Scientist: The starting design is a nanobody against AlgF, an alginate biosynthesis protein from Pseudomonas syringae pv. tomato.

Target: GDSALYGPTAPKGSTFVRVYNASSAEISASVGNTNLNEVAPLGSTAFSFMPQGDYTAKLGSQSVPVKLASDHYYTLVNNASGKPQLVEEPPFKNKQKSLVRVQNLSDKSLTLKTADGKTEVVNTVAAKGTGEREINPVKVSLALYDGDKKVTDVKPVALERGEAAVLYITGSGSSLSPVWVKPPVATR

Starting nanobody: QWQLVESGGGLVQAGGSLRLSCTASGFTLSSRSMGWYRQTAGNEREWVAFIWFSGIITYADSVKGRFTISRDNAKNTVYLQMNSLKPEDTAVYYCAAAKGFSRRDFHWGQGTPVTVSS

Here is the predicted structure of the unmutated complex.
Amino acid sequence: GDSALYGPTAPKGSTFVRVYNASSAEISASVGNTNLNEVAPLGSTAFSFMPQGDYTAKLGSQSVPVKLASDHYYTLVNNASGKPQLVEEPPFKNKQKSLVRVQNLSDKSLTLKTADGKTEVVNTVAAKGTGEREINPVKVSLALYDGDKKVTDVKPVALERGEAAVLYITGSGSSLSPVWVKPPVATR
Amino acid sequence: QWQLVESGGGLVQAGGSLRLSCTASGFTLSSRSMGWYRQTAGNEREWVAFIWFSGIITYADSVKGRFTISRDNAKNTVYLQMNSLKPEDTAVYYCAAAKGFSRRDFHWGQGTPVTVSS
């Protein structure tokens, strides 16, 4: 794998997990004996590594069982309401491009477009679905659309070669919460 | 301030043995996941042997059965016993300590060169 994006080559049998806290309160997070530390509201952790296996994940006062496979990357999402969700995210390995991924955890079908609505950046992603696109390195203004209707602006993202950003969309109805979650870049 | 100091490298004939040591200061290594990596010129560091915080030990396929990782908590030292050395084992060997549970937070030693002559 590419250690610049995810760190040095991991031992055989490793699994990788991070937390995205989509709630309004700081939480403590752990997976088995692996402490993922305190996670600020709308904040996320770097990927932690641990042996593959079955664990209990603790997010604040909630506990959920998770099955974590070798050489797989997961984001454990703490929602404002409802149970935590385990989302598998394939690693991005293309050093010459950037990746934009949309993880749509909302109840709406949404399209990520340039802020002016003229260019689809990621094809329409169904409710509870995932979509992505490899792009050239860019800083771009974006918005989420329901058909032709802009439903919310999205904070600009700037991506360098080999970087990936995942837009996690949580919430429902008129109260969507789109937040970029990026892996740390090893060289920065 | 965390320090890792490797020793025990050198020149050895194929089929020989070396024991690498990595002594930690500024932290207690028994509470950490620890490993040995190696690097040849122009290549990324590659994992060789790893001892998890839980005590689980794993080895790269290329060294399994020949290398043994161990630790001595009283000396705050981790070892790599390298037997049946091959010219392909020639590399700079680095000790790594996980500061947290992220691979991006490894603390590294300065490295100890190993040359295996044919």

How does it sit?

Colleague: Every structure and outcome here is a computed prediction, with nothing measured experimentally. Numbering runs sequentially along each chain, without an antibody scheme.

The nanobody covers the target's N-terminal loop and the stretch around target F49. Its W47, F50 and W52 surround target P11, while Y37, F106 and W108 meet target P8. In CDR3, F101 pairs its backbone with that of target F49, and R103 and R104 hydrogen-bond to the N-terminal backbone.

Scientist: What happens in the first round, with K99R/F101P/D105P in CDR3?

Colleague: It ranks far lower than the parent, meaning the best design so far. Binder K99 and D105 have no steady target contacts to lose. Proline lacks an amide hydrogen and could disrupt the pairing between position 101 and target F49, but without a reliable pose or separate substitutions, the cause stays open.

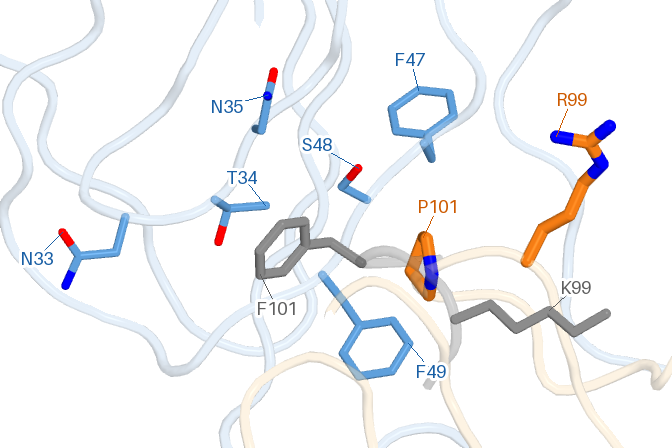
F101P and K99R near target T34, N35 and F49, with old side chains gray, new ones orange and target residues blue. Dashes in these pictures mark polar contacts in a single prediction; the discussion ignores those that don't recur across predictions.

Scientist: And W52F, in CDR2?

Colleague: That is expected to be a weaker binder. The parent's tryptophan rests against target P11, F49, M50 and P51. A smaller ring may cover them less well in this background, though the variant cannot be placed with confidence.

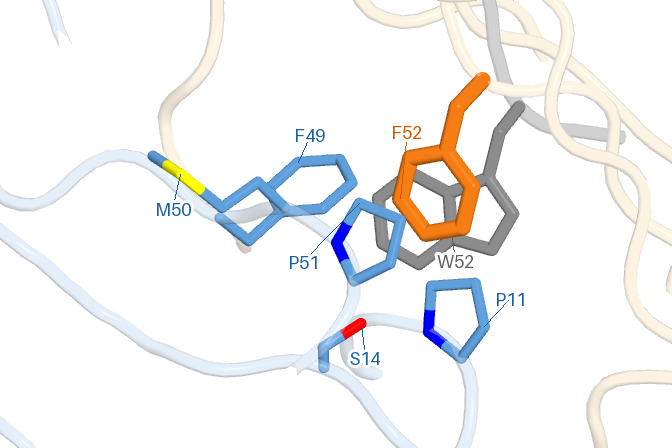
W52F beside target P11, F49, M50 and P51.

Scientist: What about W52F/S102G/R103M?

Colleague: It ranks lower. Binder S102 only grazes the target, but R103 hydrogen-bonds to target Y6, P8 and Y73. Methionine cannot replace arginine's polar group, and glycine may loosen CDR3. No dependable pose emerges to separate these effects from that of W52F.

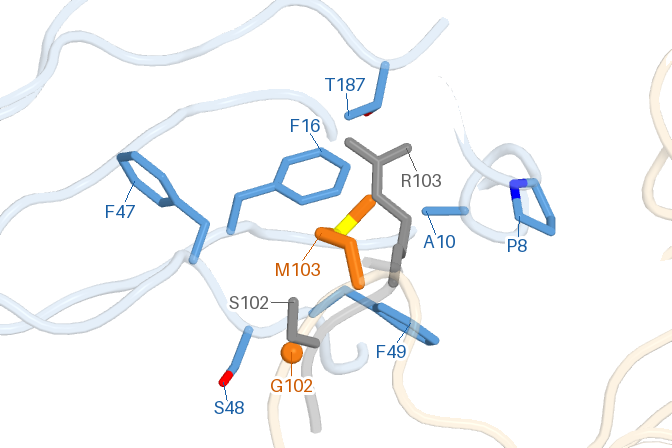
R103M and S102G near target P8, A10, F16 and F49.

Scientist: How does W52L fare?

Colleague: A much weaker binder is expected, and its placement is uncertain. Leucine remains hydrophobic, so I infer that the patch around target P11 and P51 prefers a flat aromatic face, a common partner for proline rings.

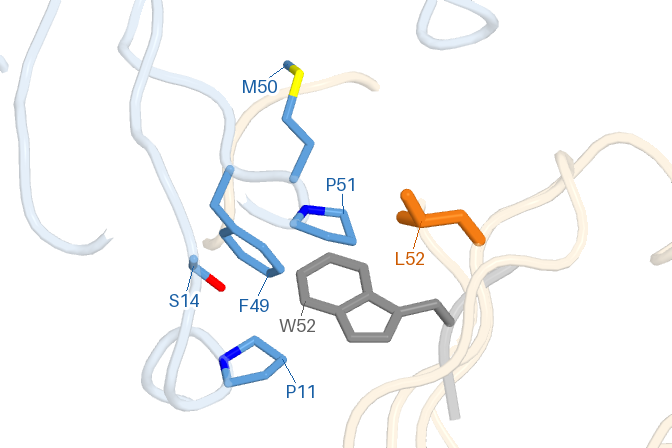
W52L beside target P11, F49, M50 and P51.

Scientist: And W52I/F101E/R104N?

Colleague: This ranks far lower, with no convincing pose. It removes two aromatic rings from the interface, along with the arginine that bonds to the backbone of target A4, L5 and P184. Any of those losses could contribute.

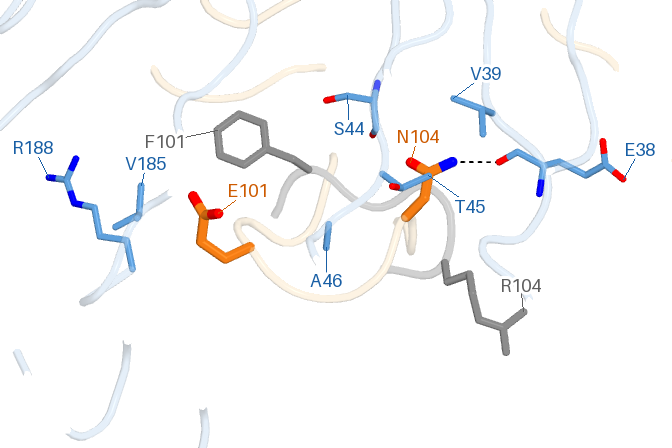
R104N and F101E, with the old binder laid onto the new pose, near target E38, S44, V185 and R188.

Scientist: What does R103P do in CDR3?

Colleague: It ranks higher and becomes the parent. Arginine's hydrogen bonds disappear, and proline nestles against target F16, S48 and F49. Binder F53 also picks up target N33. A compact ring may suit this aromatic patch while stiffening CDR3, outweighing the lost bonds.

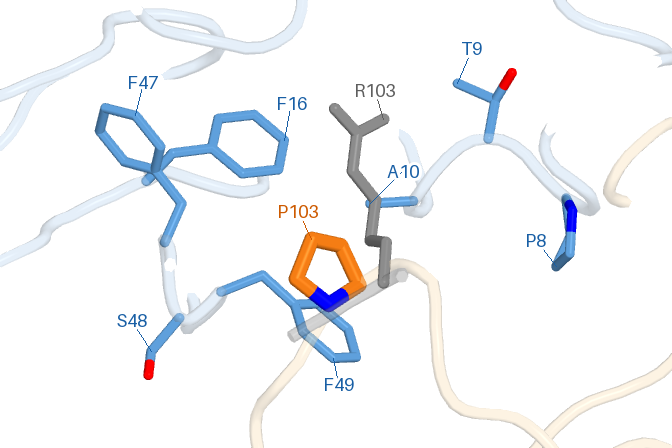
R103P among target P8, A10, F16, S48 and F49.

Scientist: How about W52F on this parent?

Colleague: Now it ranks slightly higher and is carried forward. Phenylalanine touches the same target residues as tryptophan, P11, F49, M50 and P51, so the contacts don't explain the gain. Since the same substitution ranks lower alongside R103, its effect appears to depend on CDR3.

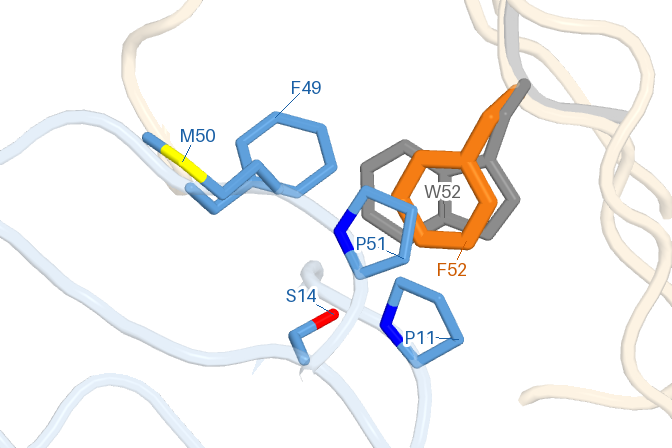
W52F with target P11, S14, F49, M50 and P51.

Scientist: What comes of F101L?

Colleague: The ranking is about level, so the parent stays. Leucine loses target N35 but keeps T34, S48 and the backbone bond to F49. Binder F53 moves from target N33 to T34, and framework E44 and R45 reach the target's N-terminal segment. Position 101 apparently needs no ring.

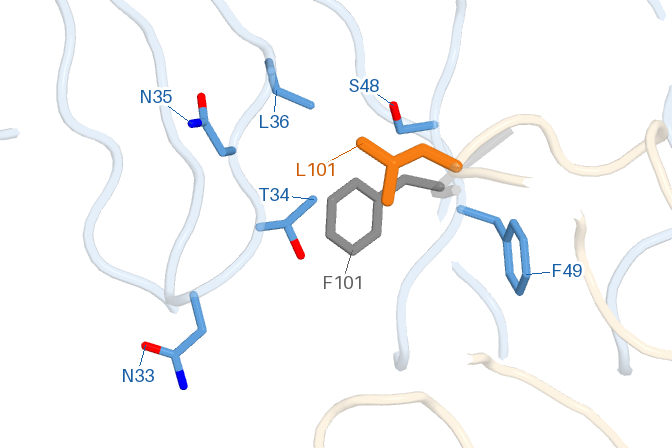
F101L near target T34, N35, S48 and F49.

Scientist: And a round with F52Y/F53R/P103M?

Colleague: Predicted binding is about the same, and these are not kept. Binder Y52 retains the ring's contacts and adds a hydrogen bond to target S14, while R53 loses target N33. Binder M103 trades target F16 for P8 and A10, still touching F49. Binder R45 also approaches target R188, a like charge. Gains and losses may cancel.

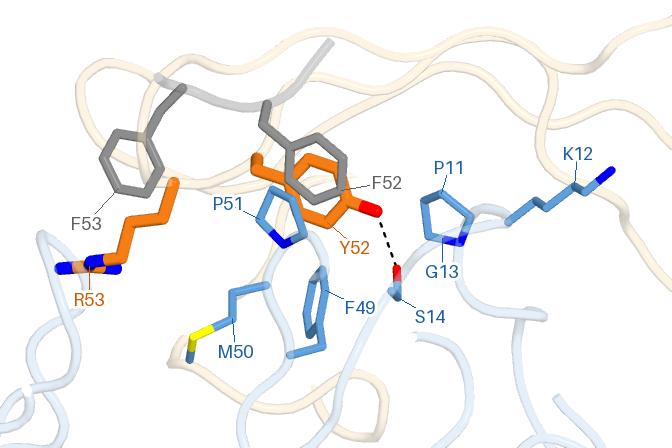
F52Y and F53R near target P11, S14, F49 and P51.

Scientist: What about F101S?

Colleague: It ranks alongside the parent, which stays. Serine gives up target T34 and N35 but hydrogen-bonds to S48 and preserves the backbone pairing with F49. That pairing may matter more than side-chain bulk.

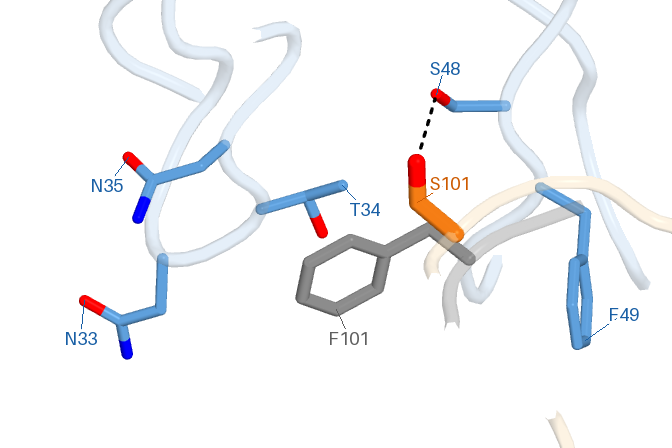
F101S beside target T34, N35, S48 and F49.

Scientist: How does F53S/T58Y/F101N compare?

Colleague: It is expected to be a stronger binder and becomes the parent. In CDR2, T58 only brushes target P11 and K12, whereas Y58 lies against target P11, G13 and P51 and hydrogen-bonds to the backbone of G13 and Q52. Tyrosine offers a ring for the prolines and a hydroxyl for exposed backbone.

Binder N101 keeps the pairing with target F49 and adds a bond to the backbone of target N35, while S53 lets go of target N33. This round alone cannot apportion the credit.

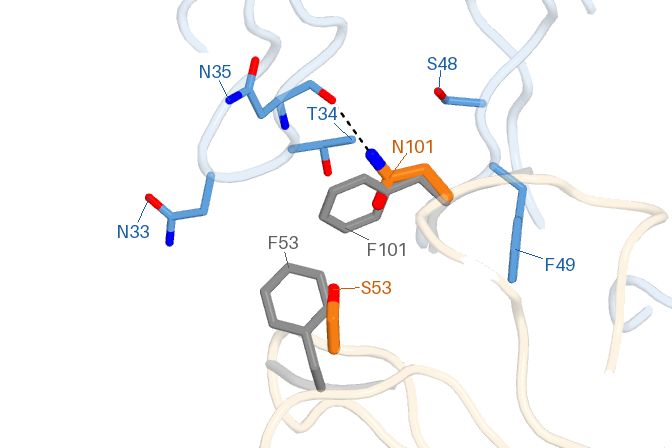
F101N and F53S near target N33, T34, N35 and F49.

Scientist: And S54G/Y58E/R104K?

Colleague: That ranks lower. Binder E58 barely reaches the target, losing tyrosine's packing and hydrogen bonds, and G54 gives up a marginal contact with target P51. Binder K104 keeps target G7 and adds Y6 and a bond to the L5 backbone. The pose also shifts, with binder D61 forming a salt bridge to target K12. Losing tyrosine is a plausible cause, though it isn't isolated.

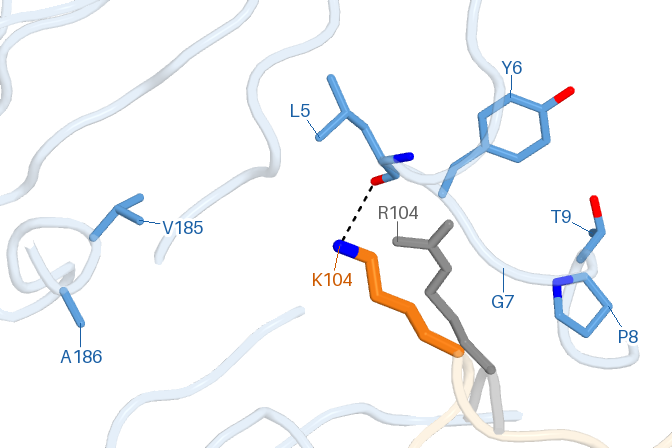
R104K beside target L5, Y6, G7 and P8.

Scientist: What happens with F52V/Y58V/R104W?

Colleague: The prediction is a far weaker binder. Its V52 keeps target M50 and P51 but loses P11 and F49, and V58 makes only glancing contact. Binder W104 spreads over target P8, F47, Y73, P184 and A186, where arginine touches just G7. Those additions apparently cannot compensate for removing two rings around target P11.

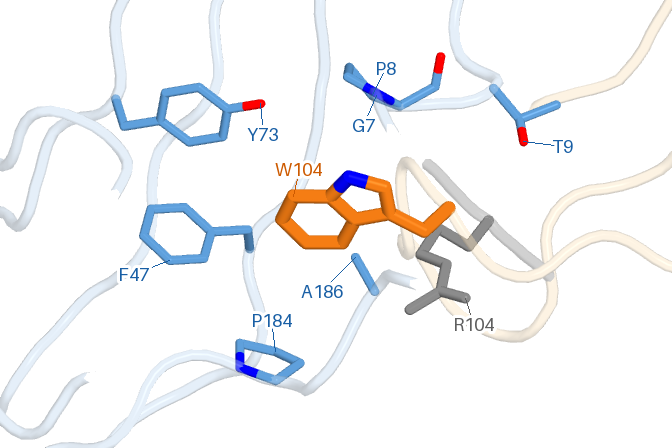
R104W among target P8, F47, Y73, P184 and A186.

Scientist: And N101F?

Colleague: Restoring phenylalanine ranks lower, so asparagine stays. Contacts with target T34, S48 and F49 persist, but the bond to the N35 backbone goes. Binder P103 also loses its backbone bond to target A10, and binder S33 and A98 leave target F49. This isolates a benefit of asparagine in this parent, perhaps because its extra bond helps seat CDR3.

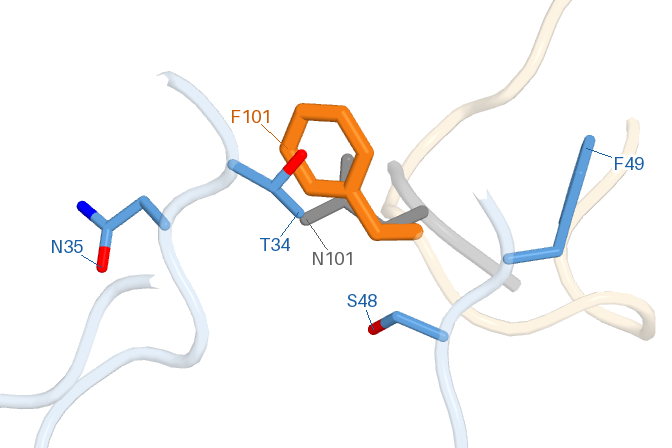
N101F beside target T34, N35, S48 and F49.

Scientist: Which design is best overall?

Colleague: The one carrying W52F/F53S/T58Y/F101N/R103P. It ranks far higher than the start, with moderate confidence in its predicted interface.

Final nanobody: QWQLVESGGGLVQAGGSLRLSCTASGFTLSSRSMGWYRQTAGNEREWVAFIFSSGIIYYADSVKGRFTISRDNAKNTVYLQMNSLKPEDTAVYYCAAAKGNSPRDFHWGQGTPVTVSS

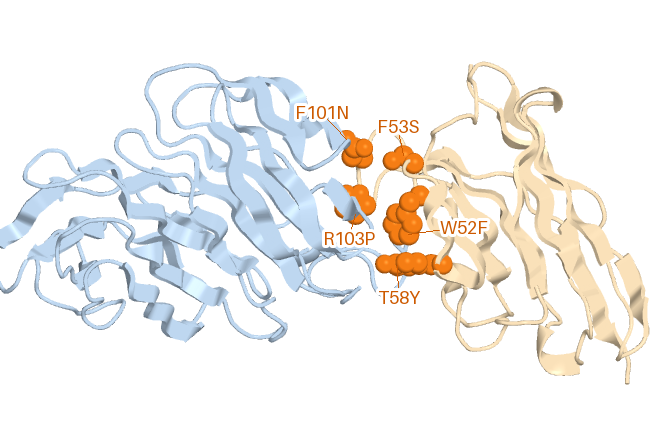
The whole final complex, with the target pale blue, the binder pale orange and side chains that differ from the start as orange spheres.

Scientist: So what does this target want from a binder?

Colleague: The predictions favor aromatic cover over target P11, F49 and P51, supplied by binder W47, F50, F52 and Y58, with Y58 also bonding to backbone. Binder Y37, F106 and W108 hold target T9.

In CDR3, they favor proline at 103 against target F16 and F49, although methionine is tolerated in one combination. Position 101 should preserve its backbone pairing with target F49. Phenylalanine, leucine and serine perform similarly there, while asparagine, bonding to target N35, ranks above phenylalanine.

They argue against leucine at 52 and, less directly because the substitutions come in groups, against isoleucine or valine there, glutamate or valine at 58, and proline or glutamate at 101. Extra contacts at 104 are not predicted to rescue designs that give up those central rings.